# Nanobody substitutions against toxin HicA

Target, toxin HicA: MDKKEIINKLTNNNKNIKYSYFCNIIESFGFVCKRQRGSHRIYSRIGISELINIQNVNGEVKPYQVKQFLYLVNKYNLEE

Starting nanobody, numbered sequentially along the chain: EVQLQESGGGLVQAGGSLRLSCAASGRTSSILDMGWFRQAPGKEREFVAEIWLLYGSTYYADSVKGRFTISRDNAKNTVYLQMNSLKPEDTAVYYCAAAVRFSDSYDYWGQGTQVTVSS

Predicted starting complex, target first:
């Protein structure tokens, strides 16, 4: 599934997203995990000043964390 | 600071339609999401609909899907709630809300507008 298809799916549904699936998506967009503490991972990417904090909540991520990622995708045009 | 003003509430017969408006003012460029909630007497406030301003994506409570539509104007300062096929159970005070942060909650709320659906 290409980046544009992933973005379209996540913008249409940001609920009940599996933690491992979402982490794989973030990494496929070039983010690197810099720290992991318990249920949290901190991701960063060269050229992007914002960090992404992803929390594993019973195997899923919170909808606002999906929105946060998609905000950066739009701001930095990462779908290319 | 963001200020929200609802309008368009009123009395309508079951099966009828009503359109609510929510005008945002202040630091409106910081708004990420806008939504509608409702509260009937003696009940907890419940989610109705949300629009994510950046992508235009919409989300609805199951109880209103197919009957209610949230939309926005071109300037993204006003959101609307088109309510069709209204039922007495839709009777409530409807609140507009705005989020300016990525969190589980909304940061700003309007004062509410009453919607009353008579049988």

All structures and binding outcomes here were computed, not measured.

Trial 1. Glutamate in place of the binder's Asp104 was, in a word, neutral for predicted binding. This CDR3 aspartate formed a salt bridge with the target's Lys62 and rested against its Tyr64. The longer glutamate kept both contacts and also lay along Lys62, suggesting that either acid could serve. The starting sequence remained the working design.

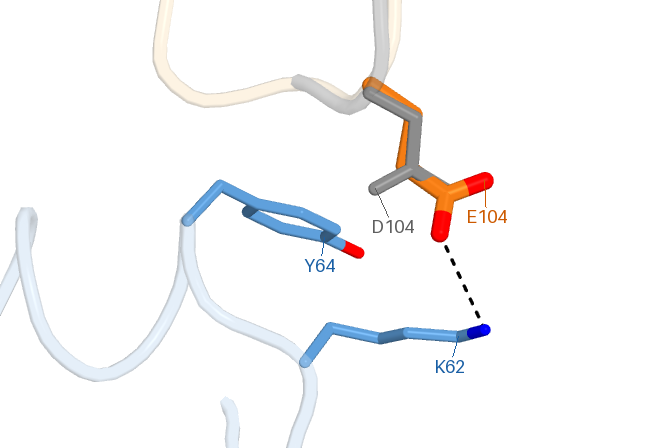
Glutamate in place of Asp104 beside target Lys62 and Tyr64, with the old side chain gray, the new one orange and target residues blue. Dashes in these pictures mark polar contacts in a single prediction; the text counts only contacts that most of the models share.

Trial 2. With glutamine in place of the binder's Asp33, the predicted binding verdict was a decline. In CDR1, the aspartate had paired with the positive charge of the target's Lys67. Glutamine is polar but uncharged and cannot form that salt bridge, although the variant's pose was too uncertain to show what it did instead. Asp33 stayed.

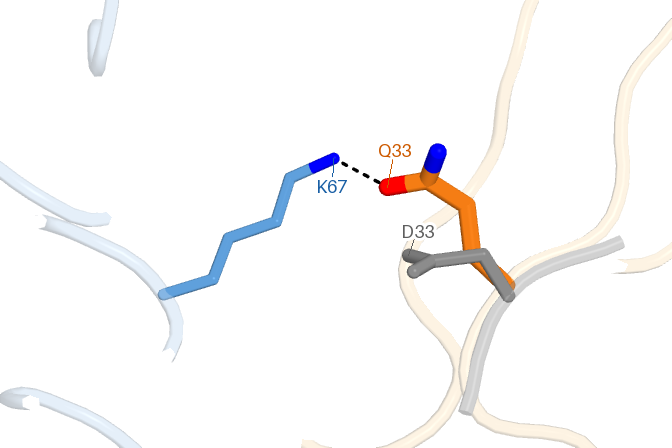
Glutamine in place of Asp33, near target Lys67.

Trial 3. In our computational screen, serine in place of the binder's Asp33 was predicted to weaken binding. No dependable complex emerged. Serine is short and neutral, so it plausibly gave up the attraction to the target's Lys67 while offering little surface in return. It was not kept.

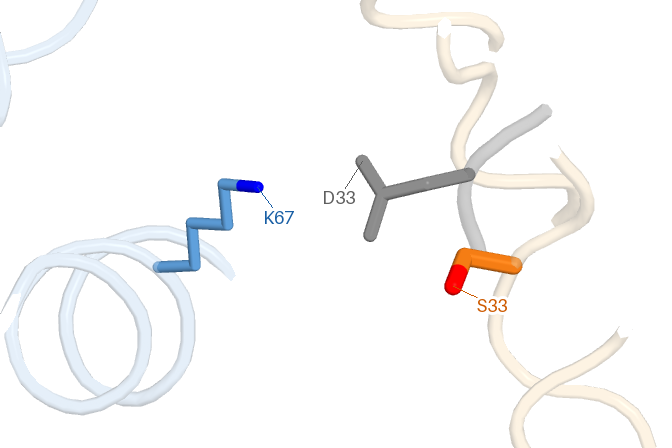
Serine in place of Asp33, near target Lys67.

Trial 4. Summed up in a word, threonine in place of the binder's Glu50 was worse for modelled binding. This CDR2 glutamate also formed a salt bridge with the target's Lys67. Threonine lacks both its reach and its charge, a likely explanation, though the variant could not be placed reliably. Glu50 was retained.

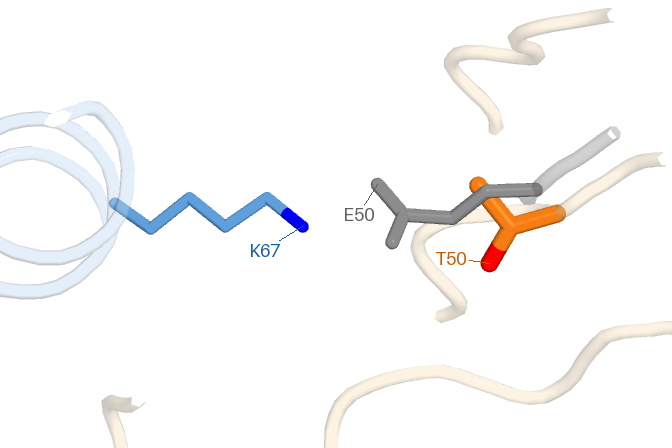
Threonine in place of Glu50, near target Lys67.

Trial 5. For glutamine in place of the binder's Phe102, the verdict was that computed binding worsened. The CDR3 phenylalanine had lain against Lys67, Gln68 and Tyr71 on a target helix. A flexible polar amide probably made a poor substitute for that flat, nonpolar ring, but there was no trustworthy pose to inspect. The working design was unchanged.

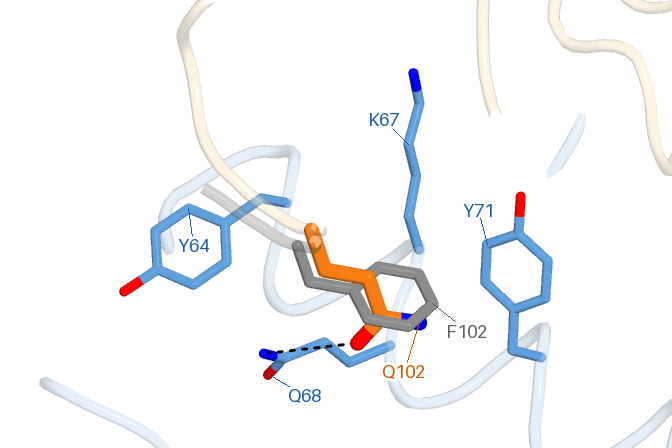
Glutamine in place of Phe102, with target Tyr64, Lys67, Gln68 and Tyr71.

Trial 6. Asparagine in place of the binder's Tyr55 was predicted to weaken binding. From CDR2, the tyrosine touched the target's Thr11 and Leu70 and hydrogen-bonded to the Leu70 backbone. Asparagine can form hydrogen bonds too, but was presumably too short to do both jobs. Its binding geometry remained unresolved, and Tyr55 stayed.

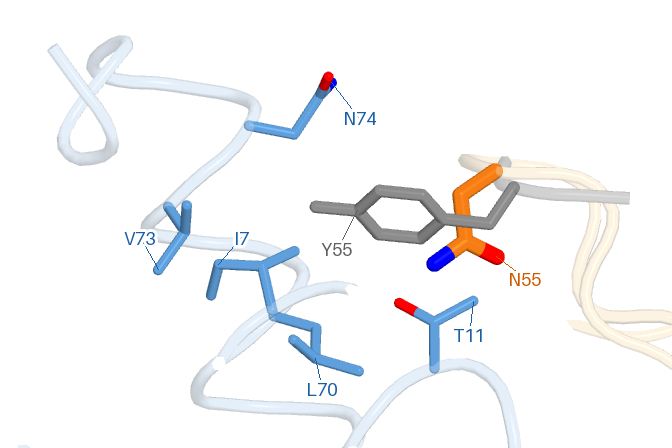
Asparagine in place of Tyr55, with target Ile7, Thr11, Leu70, Val73 and Asn74.

Trial 7. The one-word prediction for aspartate in place of the binder's Trp52 was worse. This CDR2 tryptophan had covered the target's Lys67 and Leu70, and the variant did not settle into a credible complex. An acid might seem suited to a nearby lysine, but losing the ring and putting charge beside a leucine probably cost more. The substitution was dropped.

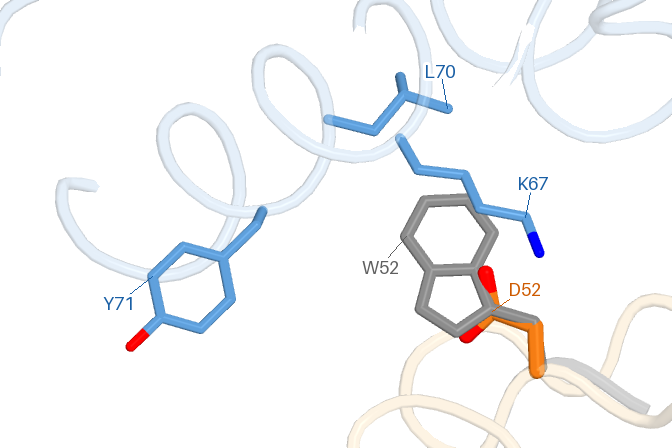
Aspartate in place of Trp52, with target Lys67, Leu70 and Tyr71.

Trial 8. With phenylalanine in place of the binder's Asp104, the modelled verdict was weaker binding. A ring could in principle lean on the target's Tyr64, but it cannot form a salt bridge with Lys62. The pose was unreliable, though the contrast with glutamate suggested that negative charge mattered here. Asp104 remained.

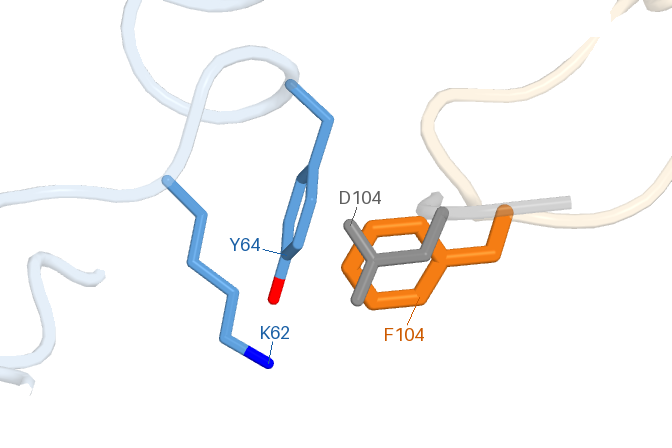
Phenylalanine in place of Asp104, with target Lys62 and Tyr64.

Trial 9. In the screen, tyrosine in place of the binder's Phe102 was predicted to reduce binding. The substitution added only a hydroxyl to the ring that met the target's Lys67, Gln68 and Tyr71. That group may have been hard to accommodate, but without a convincing pose the cause stayed open. Phe102 was kept.

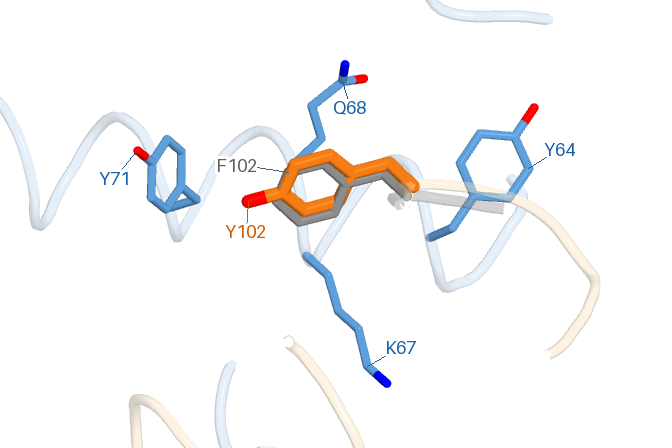
Tyrosine in place of Phe102, with target Tyr64, Lys67, Gln68 and Tyr71.

Trial 10. Valine in place of the binder's Glu50 came out, in a word, worse for predicted binding. Its complex could not be modelled with confidence. Like threonine, valine is short, branched and uncharged, so both results pointed to the value of an acid that could reach the target's Lys67. Glu50 stayed.

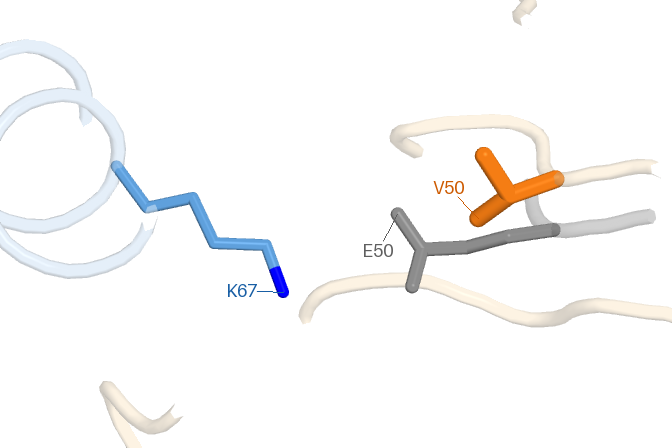
Valine in place of Glu50, near target Lys67.

Trial 11. For glycine in place of the binder's Phe102, the verdict was a large fall in predicted binding. Glycine removed the whole side chain that had met the target's Lys67, Gln68 and Tyr71, and it may also have loosened CDR3. No reliable arrangement was found. The starting sequence was still the working design.

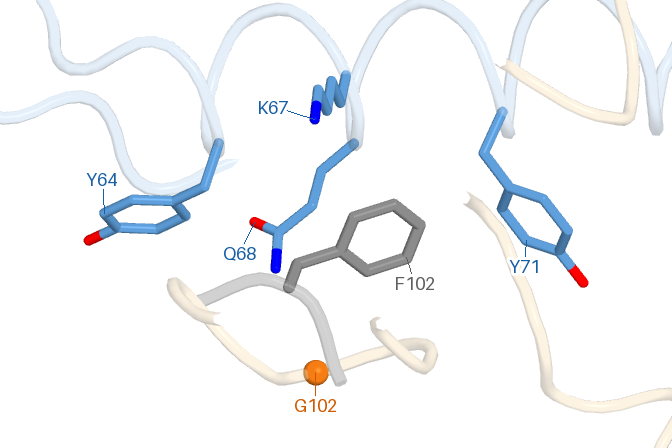
Glycine in place of Phe102, with target Tyr64, Lys67, Gln68 and Tyr71.

Trial 12. Phenylalanine in place of the binder's Trp52 was predicted to strengthen binding. The smaller ring still covered the target's Lys67 and Leu70. Nearby, the binder's Tyr55 gained contact with target Asn74, while the binder's Ser57 exchanged its hydrogen bond to the backbone of target Thr11 for packing against that residue. A more compact aromatic may have let CDR2 settle more comfortably. Phe52 entered the working design.

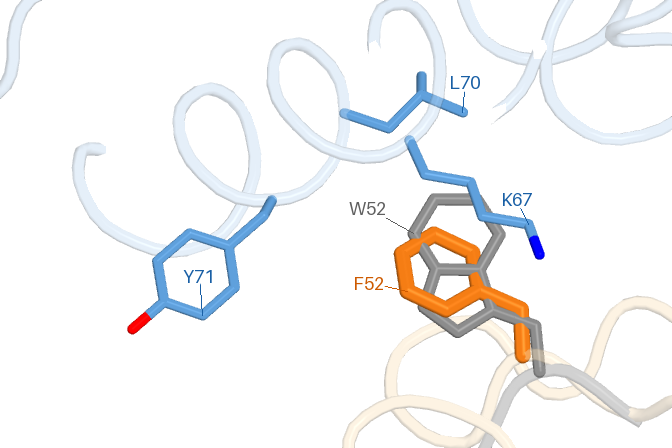
Phenylalanine in place of Trp52, with target Lys67, Leu70 and Tyr71.

Trial 13. In a word, isoleucine in place of the binder's Leu54 was better for computed binding. Both residues sat against the target's Tyr71 and Asn74, so the contacts alone did not explain the gain. Isoleucine branches closer to the backbone, which may have suited this part of CDR2. Ile54 was carried forward alongside Phe52.

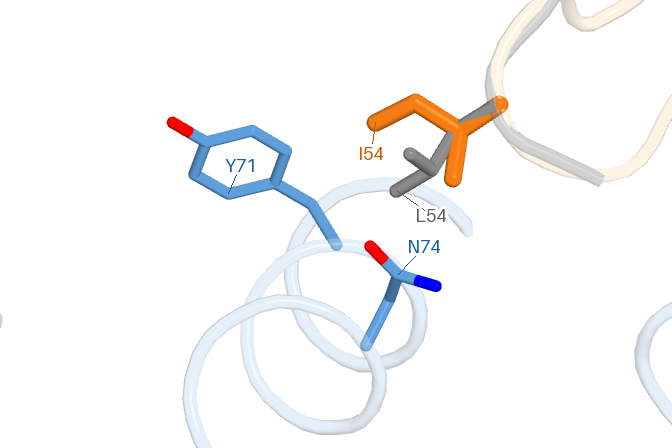
Isoleucine in place of Leu54, with target Tyr71 and Asn74.

Trial 14. With valine in place of the binder's Ser57, the predicted verdict was poorer binding. Valine touched the target's Thr11 just as serine had, leaving no obvious cause among the contacts. A small polar side chain may simply have suited this spot in CDR2 more than a branched, nonpolar one. Ser57 was retained.

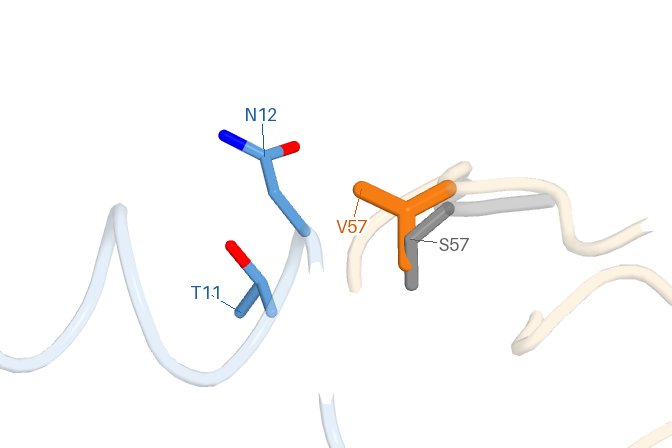
Valine in place of Ser57, with target Thr11 and Asn12.

Trial 15. In our computational screen, valine in place of the binder's Ile54 was predicted to leave binding about the same. Although a carbon smaller, it still reached the target's Tyr71 and Asn74. Valine shares isoleucine's branching next to the backbone, supporting the idea that shape mattered more than length here. The working design kept Ile54.

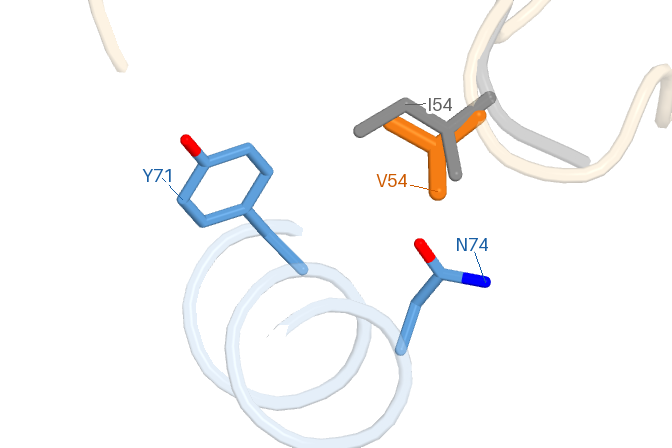
Valine in place of Ile54, with target Tyr71 and Asn74.

Trial 16. Tyrosine in place of the binder's Asp33 could be summed up as better for predicted binding. In the working design, the aspartate both touched the target's Lys67 and formed a salt bridge with it. Tyrosine gave up the bridge but stayed against the lysine. Its broad ring may have compensated in a way that glutamine and serine could not, while the binder's Glu50 still supplied a countercharge. Those earlier variants lacked Phe52 and Ile54, however, so the comparison was imperfect. Tyr33 was adopted.

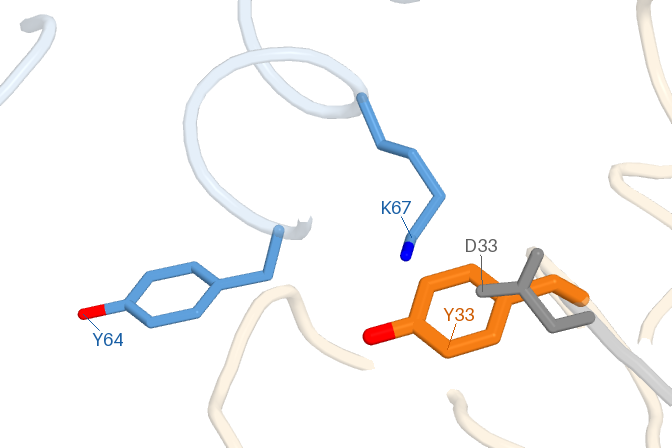
Tyrosine in place of Asp33, with target Tyr64 and Lys67.

Trial 17. For tyrosine in place of the binder's Phe102, now alongside Tyr33, Phe52 and Ile54, the verdict was much weaker predicted binding. The ring still met the target's Lys67, Gln68 and Tyr71. Elsewhere, however, the binder's Leu32 lost contact with target Tyr71, and its Tyr55 lost contact with target Ile7. The added hydroxyl may have shifted how the binder sat, consistent with the setback in trial 9. Phe102 stayed.

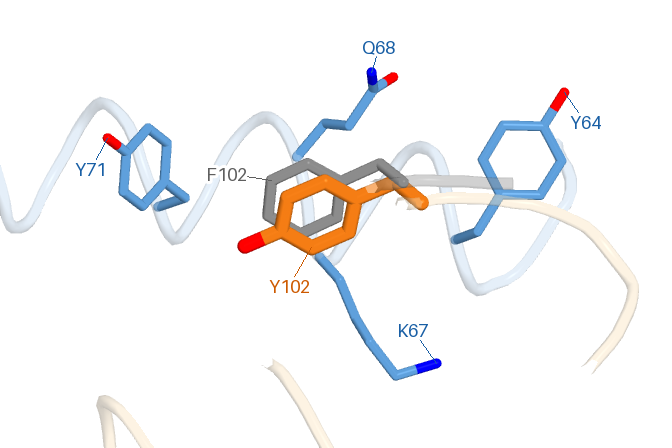
Tyrosine in place of Phe102, with target Tyr64, Lys67, Gln68 and Tyr71.

Trial 18. Valine in place of the binder's Phe52 was predicted to weaken binding sharply. It kept contact with the target's Lys67 but no longer reached Leu70. Together with the aspartate result, this suggested that the position needed a side chain large enough to span both residues. Phe52 was retained.

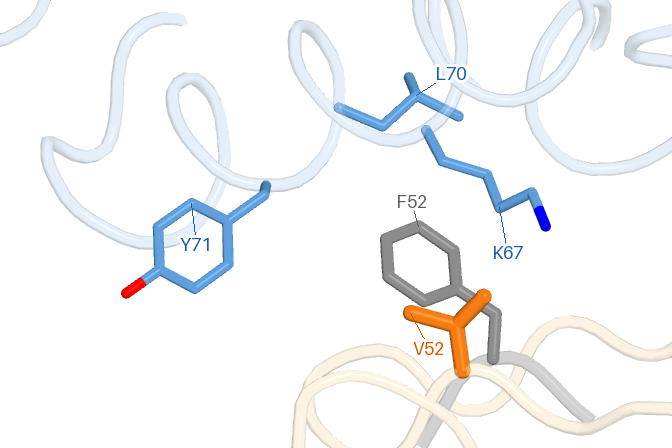
Valine in place of Phe52, with target Lys67, Leu70 and Tyr71.

The best design overall came from trial 16 and carried tyrosine in place of Asp33, phenylalanine in place of Trp52 and isoleucine in place of Leu54. It was predicted to bind far better than the starting nanobody, although confidence in its modelled interface was only moderate.

Final sequence: EVQLQESGGGLVQAGGSLRLSCAASGRTSSILYMGWFRQAPGKEREFVAEIFLIYGSTYYADSVKGRFTISRDNAKNTVYLQMNSLKPEDTAVYYCAAAVRFSDSYDYWGQGTQVTVSS

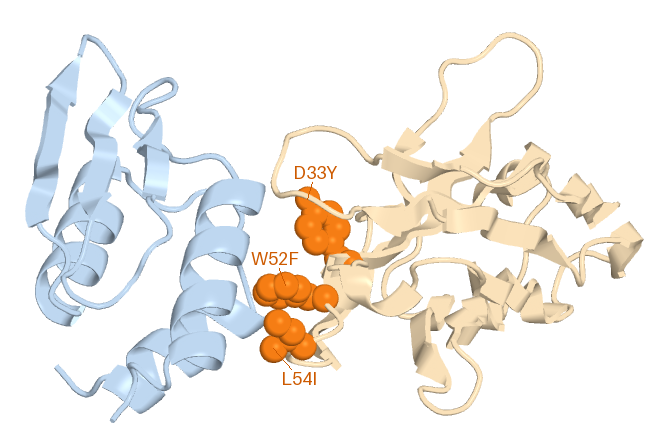
The whole final complex, with the target pale blue, the binder pale orange and the side chains that differ from the start as orange spheres.

The predictions favored a binder that surrounded HicA's Lys67 with aromatic rings while keeping an acid within reach of its charge. Binder Tyr33, Phe52 and Phe102 supplied the rings and Glu50 the salt bridge. Phe52 extended to target Leu70, and Phe102 to Gln68 and Tyr71. A second acid at binder position 104, either aspartate or glutamate, suited target Lys62.

Beyond these, the models favored isoleucine or valine at binder position 54, against target Tyr71 and Asn74, and serine at 57, beside Thr11. They also favored keeping Tyr55, which touched target Ile7, Thr11, Leu70 and Asn74 and hydrogen-bonded to the Leu70 backbone. The binder's Leu32 and Tyr59 made further contacts but were never varied.

The predictions argued against removing the acid at binder position 50 or 104, trading the ring at 52, 55 or 102 for a nonaromatic residue, and using glutamine or serine at 33 or valine at 57. Even among aromatics the choice mattered, with phenylalanine preferred to tryptophan at 52 and to tyrosine at 102.